Scientist: The target is a RelE/ParE family toxin from a type II toxin-antitoxin system of Citromicrobium: MTDLVISEAARADLREIVDYIARDNPERAETFLDELLARITAVAEHPQAYPVRTDWPVPVRAAVHRRYLIVFREQEQRVEIARVLHSARDIPAILRDQ

The starting binder is a nanobody, numbered sequentially along its chain: EVQLVESGGGLVQAGGSLRLSCAASGFDISNDLVTWYRQAPGKEREWVAAISGGGRTSYADSVKGRFTISRDNSKNTVYLQMNSLKPEDTAVYYCNVRHRISETRYKLYWGQGTQVTVSS

Co-folded model of the target and the binder:
Amino acid sequence: MTDLVISEAARADLREIVDYIARDNPERAETFLDELLARITAVAEHPQAYPVRTDWPVPVRAAVHRRYLIVFREQEQRVEIARVLHSARDIPAILRDQ
Amino acid sequence: EVQLVESGGGLVQAGGSLRLSCAASGFDISNDLVTWYRQAPGKEREWVAAISGGGRTSYADSVKGRFTISRDNSKNTVYLQMNSLKPEDTAVYYCNVRHRISETRYKLYWGQGTQVTVSS
Repeated sequence: MTDLVISEAARADLREIVDYIARDNPERAETFLDELLARITAVAEHPQAYPVRTDWPVPVRAAVHRRYLIVFREQEQRVEIARVLHSARDIPAILRDQ
Repeated sequence: EVQLVESGGGLVQAGGSLRLSCAASGFDISNDLVTWYRQAPGKEREWVAAISGGGRTSYADSVKGRFTISRDNSKNTVYLQMNSLKPEDTAVYYCNVRHRISETRYKLYWGQGTQVTVSS
């Protein structure tokens, strides 16, 4: 059993991604959301498989799904999803402004 | 006592069908996201199908059109109907429940898995 937190920021990121895809492909937006949620669940089971990024300004981990990064922390058997961001964005800058 | 128990796996010939069950006891899964995963030896666990608390379903491309996920809240159980089975569907199938605690917090529950073997 794992504690999972999906932060308000990550929930907003997920809504934005779904809305963006749905403009052109509503069916794909629904399936993509479920793919992301399933990836988040798998990440939460084995968070240590994703090393803390030493090249980023904050101590977070990341998992890749398609063109997106699931940015998260793990502590005391709790996994917190901090952001879900398109990989083309300037991730370090976004994490600094947080 | 909180348990998730998968059942319904077995040996079947290619083209055959199986129906998997994921039954929860000790907690109510009526409004929870329930997801089936599968894992073949030496491979990563991959998602297969999901059903939301509101009843929306989704499927991985590899099983779309062949598998159907459904929910019976009166039995606190989620099913995976698997038709037109192929040898590449051979795996241990796991049920996961993302049980909501609060607006941002969940507990993740896993069953122990049920083996599906599809012979050619």

Where does it sit?

Colleague: Its CDR3 pairs backbone to backbone with the target's first strand, at T2, L4 and I6. Its CDR2 and framework lie against a target helix carrying E30, D34, A38 and T41. All structures and changes in binding here are computed, and none is confirmed by measurement.

Scientist: Take L to F at position 108 in CDR3. The leucine hydrogen-bonds to the backbone of target T2 and packs against T2, L4 and T41. Is the mutant predicted to retain less affinity than the parent sequence?

Colleague: Yes, far less, and it has no reliable modelled pose. A rigid ring may be too bulky for the space between the target's strand and helix.

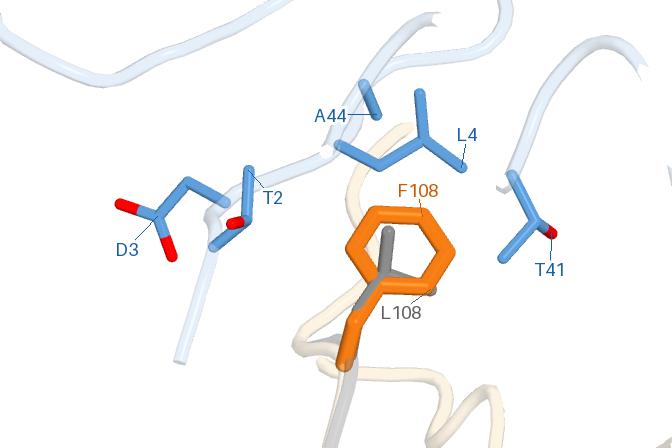
L to F at position 108, overlaid on the parent pose near target T2, L4 and T41, with the old side chain gray, the new one orange and target residues blue. The close-ups each come from a single predicted structure, whose polar contacts are dashed; only those that persist from model to model count as bonds in the text.

Scientist: How does L to M at position 108, replacing that same leucine, compare with the parent sequence?

Colleague: It falls short in predicted affinity. Methionine still touches target L4 and T41 but loses T2, backbone bond included. Leucine's branched shape probably seats the strand better.

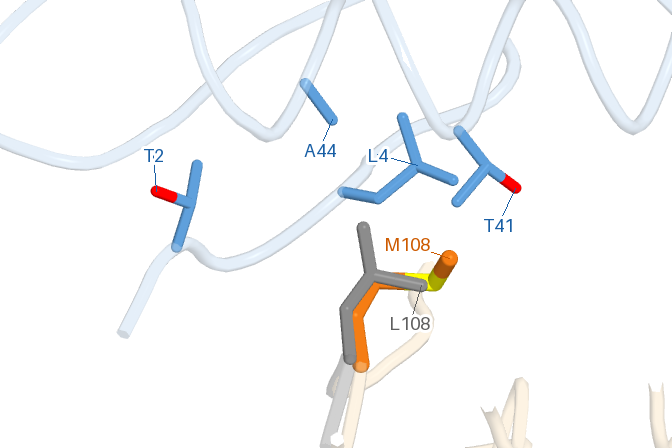
L to M at position 108, with target T2, L4, T41 and A44.

Scientist: Binder N96, in CDR3, only grazes target T41. What affinity change is expected for N to Q at position 96?

Colleague: A large decrease, with no dependable pose. So slight a contact doesn't explain that, though there may be little room for a longer side chain.

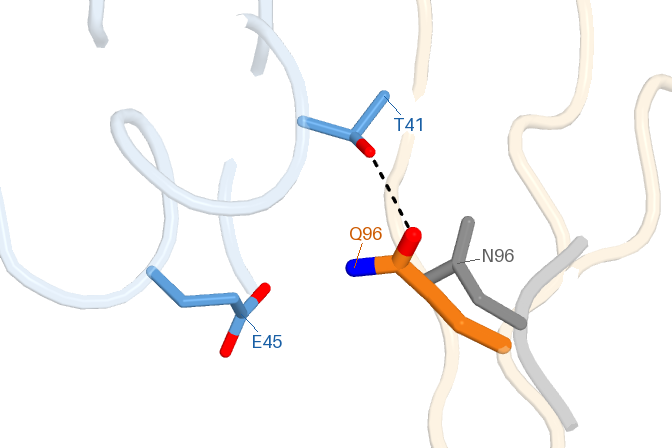
N to Q at position 96, with target T41 and E45.

Scientist: Now N to E at position 96, T to S at position 104 and L to I at position 108. Besides the contacts of N96 and L108, this involves T104, which pairs with the backbone of target I6 and rests against E8. Good or bad for predicted binding?

Colleague: Very bad, and the binder cannot be placed with confidence. Two of these positions already look sensitive, but the blame can't be divided.

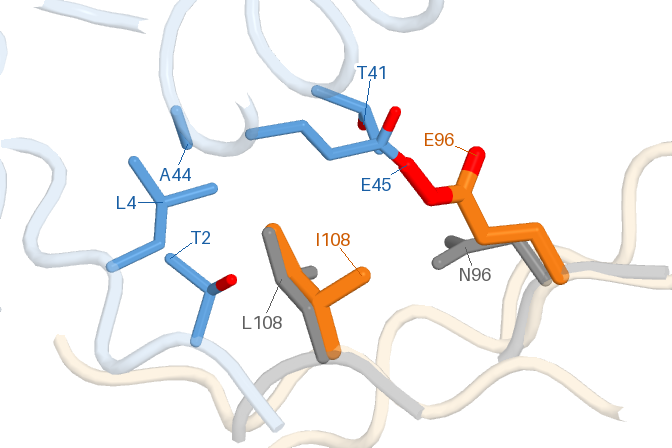
L to I at position 108 and N to E at position 96, with target T2, L4, T41 and E45.

Scientist: In CDR2, S58 touches target T31 and D34 and hydrogen-bonds to D34. Characterise the predicted effect of S to R at position 58.

Colleague: Neutral: binding is about the same. Arginine forms salt bridges with target E30 and D34, but binder Y37 loses its packing on A38 and T41, and binder W47 loses E35. The gains and losses may cancel. The parent sequence keeps serine.

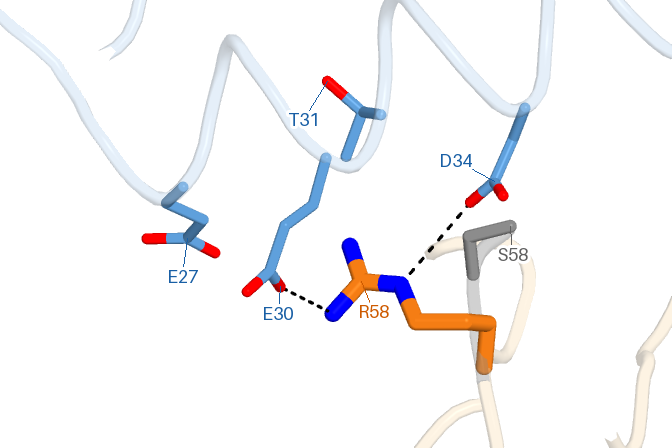
S to R at position 58, with target E27, E30, T31 and D34.

Scientist: Back to the asparagine that brushes target T41. Weaker or stronger, with N to R at position 96?

Colleague: Much weaker, by prediction, with no trustworthy pose. Target E45 offers an opposite charge nearby, but arginine may simply not fit.

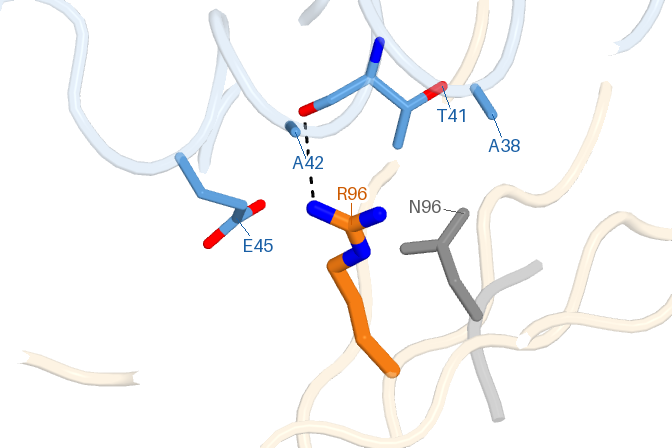
N to R at position 96, with target A38, T41 and E45.

Scientist: And N to D at position 96, which keeps the size of the side chain beside target T41? Is less affinity expected?

Colleague: Yes, much less, again without a settled pose. Size alone therefore can't be the explanation. Asparagine's short, neutral amide may suit this spot or support the binder's own loop, but the contacts don't say.

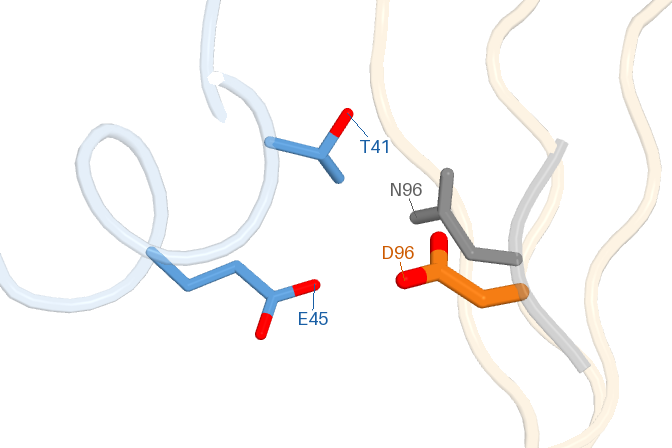
N to D at position 96, with target T41 and E45.

Scientist: How does T to K at position 104 compare with the parent sequence? That threonine pairs with target I6 and lies against E8.

Colleague: It outperforms it in predicted affinity and becomes the new parent sequence. The backbone bond to I6 stays, while the packing on E8 goes. A positive charge near acidic E8 might help, but no salt bridge appears, so the contacts leave the gain unexplained.

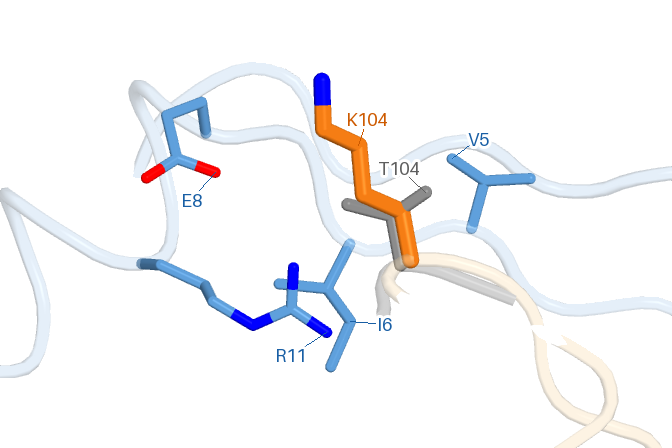
T to K at position 104, with target V5, I6, E8 and R11.

Scientist: Binder R56, in CDR2, leans on target E30 and forms a salt bridge with D34. What change is expected for R to G at position 56?

Colleague: A large decrease, and the pose becomes uncertain. Glycine offers neither charge nor packing, which probably leaves CDR2 poorly anchored on this acidic helix.

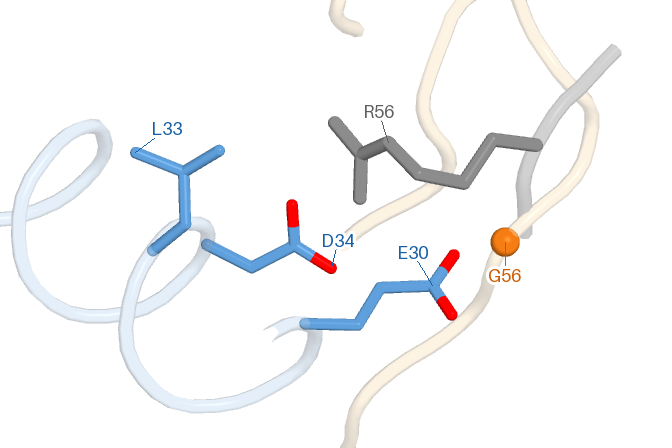
R to G at position 56, with target E30, L33 and D34.

Scientist: Consider S to D at position 58, Y to S at position 59 and Y to T at position 106. S58 bonds to target D34, and Y59 skims T31. Y106 pairs with target L4, packs against L4 and I6, and in this parent hydrogen-bonds to R11. Good or bad?

Colleague: Very bad for predicted binding, with no convincing pose. Aspartate could repel target D34, and threonine would cover less of the strand, but neither is tested alone.

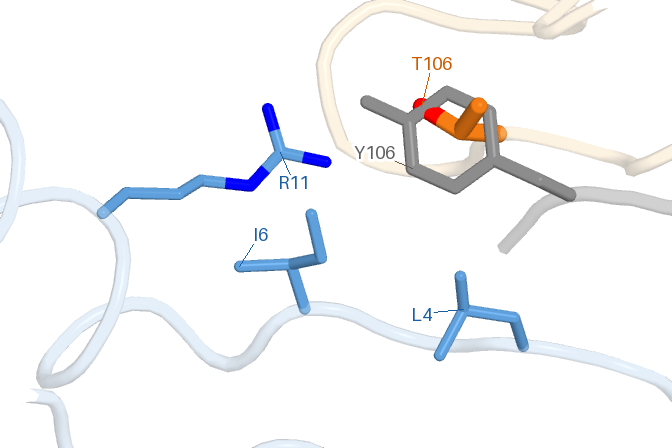
Y to T at position 106, with target L4, I6 and R11.

Scientist: Characterise R to Y at position 56, R to L at position 98 and L to Y at position 108 together. R56 bridges to target D34, R98 lightly touches L4, I6 and L37, and L108 sits against L4 and T41.

Colleague: Strongly unfavourable in the prediction, which yields no firm pose. Removing the salt bridge and putting a ring at 108 both echo earlier losses, so this says little about position 98.

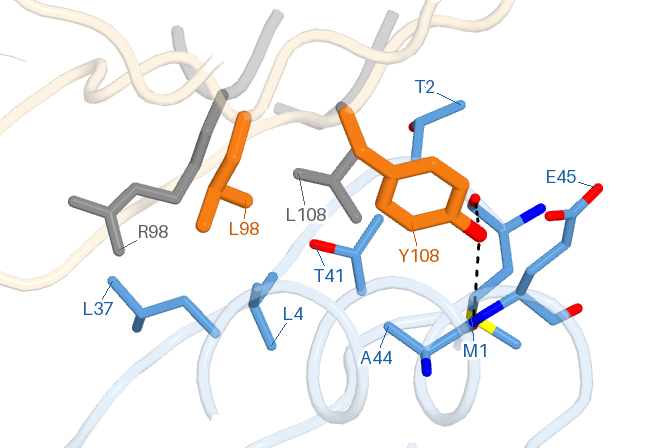
L to Y at position 108 and R to L at position 98, with target T2, L4, L37 and T41.

Scientist: Next, N to Y at position 96, Y to F at position 106 and L to R at position 108. The old residues meet the target at T41, at L4, I6 and R11, and at T2, L4 and T41, respectively. Weaker or stronger?

Colleague: Predicted to be far weaker, with no reliable placement. Crowding at 96 or a charge at 108 could each be enough, so F106 can't be judged here.

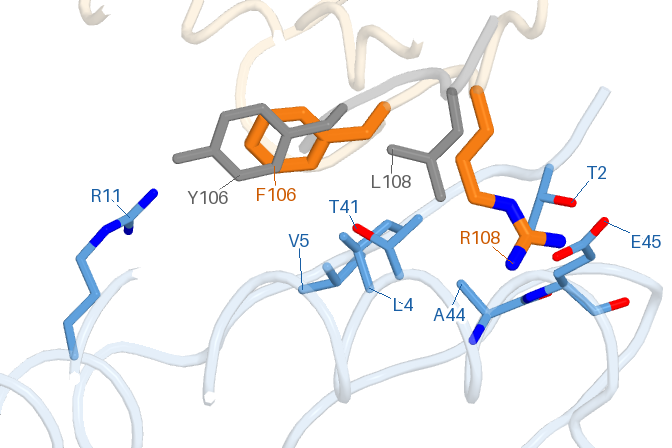
L to R at position 108 and Y to F at position 106, overlaid on the parent pose near target T2, L4, R11 and T41.

Scientist: K104's only steady contact is its backbone bond to target I6. With K to S at position 104, is the mutant predicted to retain less affinity?

Colleague: Yes, far less, although that bond survives. Elsewhere, binder S58 gains packing on target D34, while binder K64 loses a salt bridge to target E27. Binder R100 also moves away from the like charge of target R11. The interface seems to readjust in this background, but the local contacts don't account for the drop.

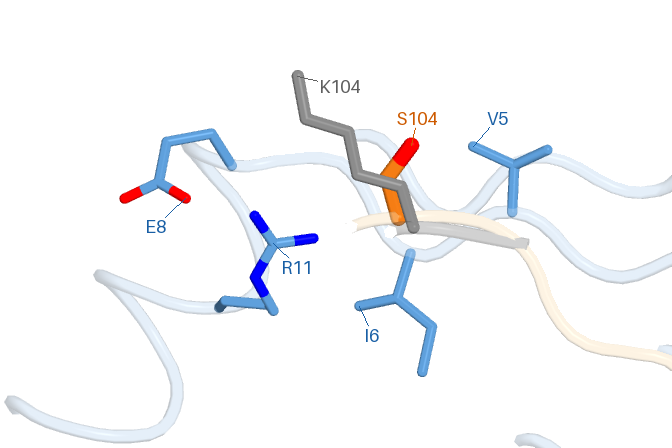
K to S at position 104, with target V5, I6, E8 and R11.

Scientist: Take K to Q at position 104, Y to H at position 106 and K to Y at position 107. K104 pairs with target I6, Y106 meets L4, I6 and R11, and K107 touches M1 and forms a salt bridge with D3. How does this mutant compare?

Colleague: It is predicted to fall short of the parent sequence. The backbone pairing holds, Q104 packs against target S7 and E8, and Y107 against M1 and D3. However, the salt bridge goes, and H106 gives up the L4 packing and R11 bond. Those losses may outweigh the new contacts.

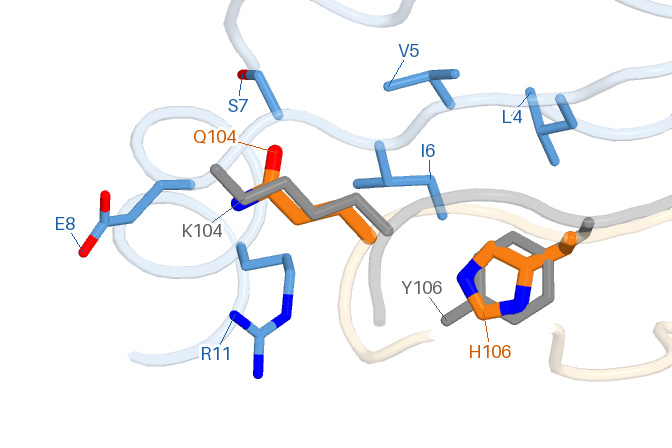
K to Q at position 104 and Y to H at position 106, with target L4, I6, S7, E8 and R11.

Scientist: What is expected for R to Q at position 100, Y to Q at position 106 and K to W at position 107? R100 sits near target R11, a like charge, while Y106 covers L4 and I6 and K107 bridges to D3.

Colleague: A large decrease. Q100 makes no lasting contact, Q106 keeps only its backbone bond, and W107 just brushes the target's first residues. The pose shifts, and binder R45 and K64 lose their salt bridges to target E45 and E27. Any relief from repulsion seems outweighed by a looser grip on the strand.

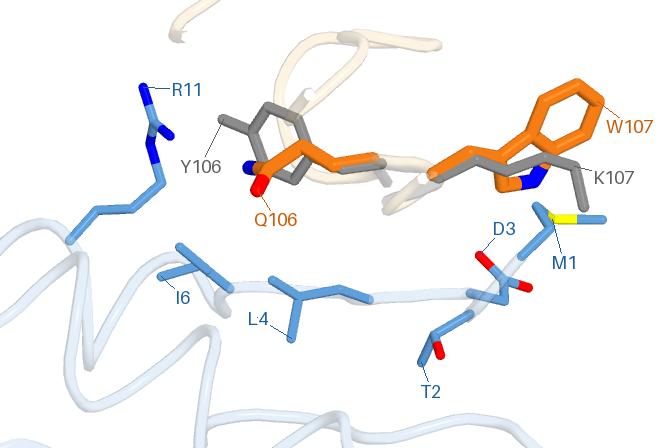
Y to Q at position 106 and K to W at position 107, with target M1, D3, L4 and I6.

Scientist: Good or bad for predicted binding: S to I at position 58, replacing the serine that touches target T31 and bonds to D34?

Colleague: Very bad, with no credible pose. Serine and arginine can both donate a hydrogen bond to D34. Isoleucine cannot, and probably puts a greasy surface against that charge.

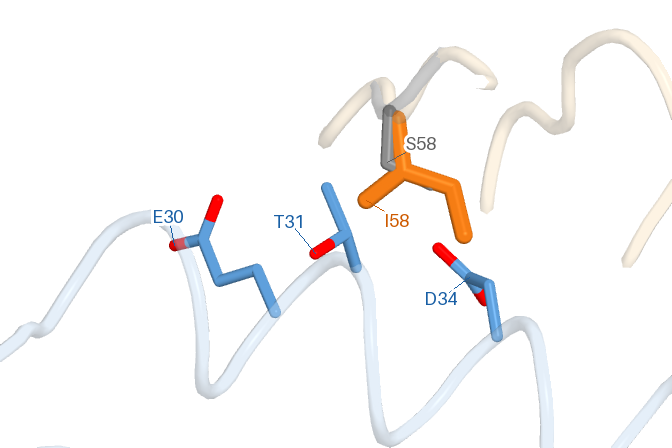
S to I at position 58, overlaid on the parent pose near target E30, T31 and D34.

Scientist: Characterise L to V at position 33, N to L at position 96 and Y to F at position 109. Binder L33, in CDR1, grazes target D34 and L37, N96 grazes T41, and Y109 rests on M1.

Colleague: Strongly unfavourable for modelled binding, and the pose is unresolved. Replacing N96 is a plausible cause, given the single mutants there, but the other mutations may contribute.

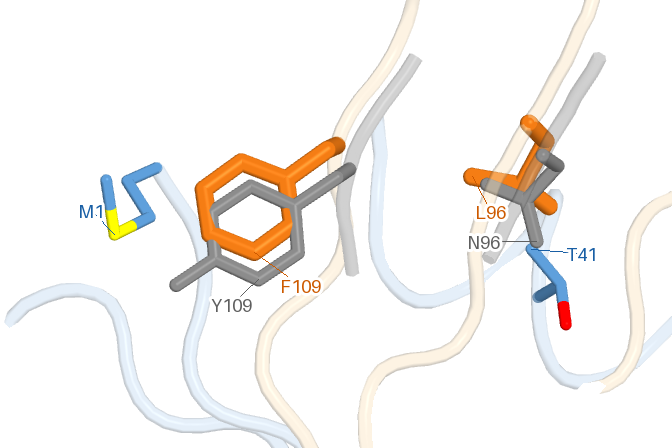
Y to F at position 109 and N to L at position 96, with target M1 and T41.

Scientist: Now S to N at position 52, T to P at position 57 and K to T at position 104. S52 has no regular target contact, T57 skims target E30, and K104 pairs with I6. Weaker or stronger?

Colleague: Much weaker, as predicted. N52 and P57 make no steady contact, and T104 keeps the backbone bond. Binder Y37 gains a hydrogen bond to the backbone of target A38, but the salt bridges to target E27 and E45 go. Undoing the lysine gain may contribute, and proline could distort CDR2.

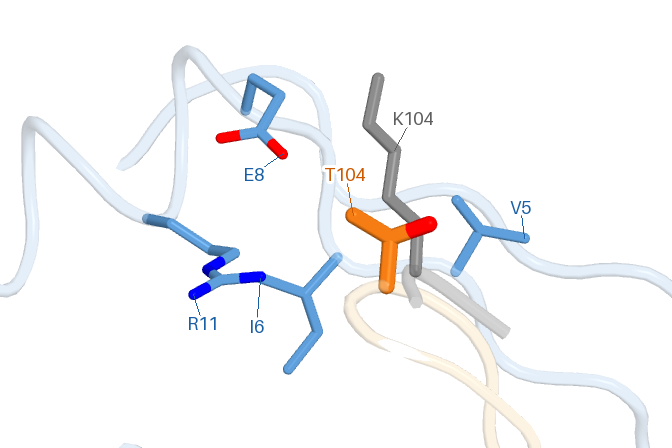
K to T at position 104, with target V5, I6, E8 and R11.

Scientist: Take R to M at position 98, K to S at position 104 and Y to F at position 106. R98 lightly touches target L4, I6 and L37, K104 pairs with I6, and Y106 packs against L4 and I6 and bonds to R11. Is less affinity expected?

Colleague: No, it is predicted to hold more, and it becomes the parent sequence. M98 grazes target L4 and T41. F106 keeps its backbone bond to L4 and its packing on I6, but loses the L4 packing and R11 bond. S104 now hydrogen-bonds to R11 and adds a bond to the I6 backbone. Binder E103 gains packing on R11, and binder R100 no longer sits near it.

Serine alone was predicted to do badly, so its value seems to depend on its neighbours. Perhaps removing tyrosine's hydroxyl frees R11 for it, while methionine suits the hydrophobic patch better than arginine. No single mutation can take the credit.

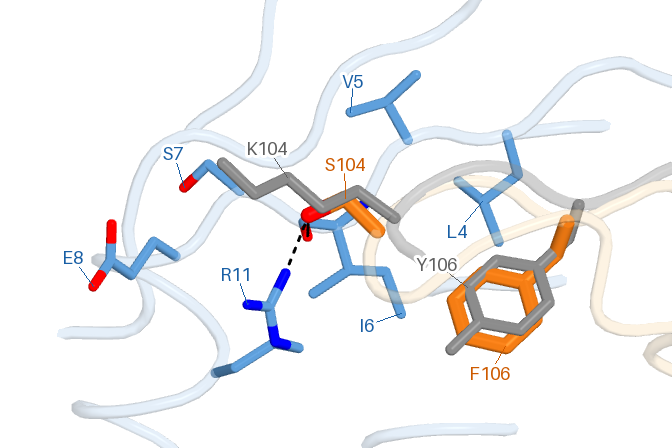
Y to F at position 106 and K to S at position 104, with target L4, I6, E8 and R11.

Scientist: Which design is best overall?

Colleague: That last mutant: EVQLVESGGGLVQAGGSLRLSCAASGFDISNDLVTWYRQAPGKEREWVAAISGGGRTSYADSVKGRFTISRDNSKNTVYLQMNSLKPEDTAVYYCNVMHRISESRFKLYWGQGTQVTVSS

It differs from the start by R to M at position 98, T to S at position 104 and Y to F at position 106. It is predicted to bind far better than the start, with a confidently modelled interface.

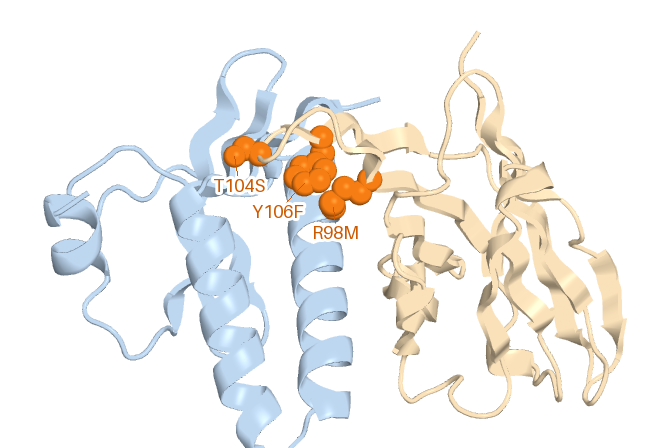
The final complex, with the target pale blue, the binder pale orange and the side chains that differ from the start as orange spheres.

Scientist: So what does this target want from a binder?

Colleague: The predictions favor a CDR3 whose positions 104, 106 and 108 pair with the backbone of target I6, L4 and T2. They favor leucine at 108, an aromatic ring at 106 against target I6, and asparagine at 96. At 104 they favor lysine in the starting background, or serine together with M98 and F106. In the best design, binder K107 and E103 also pair with target D3 and R11.

Along the acidic helix, they favor arginine at 56 and a hydrogen-bond donor at 58, both facing target D34. Binder Y37, W47 and W110 pack against that helix, and R45 and K64 add salt bridges, though these framework positions are untested. The predictions argue against a ring or methionine at 108, replacing N96, stripping the side chain from 56, or placing a hydrophobic residue like isoleucine at 58.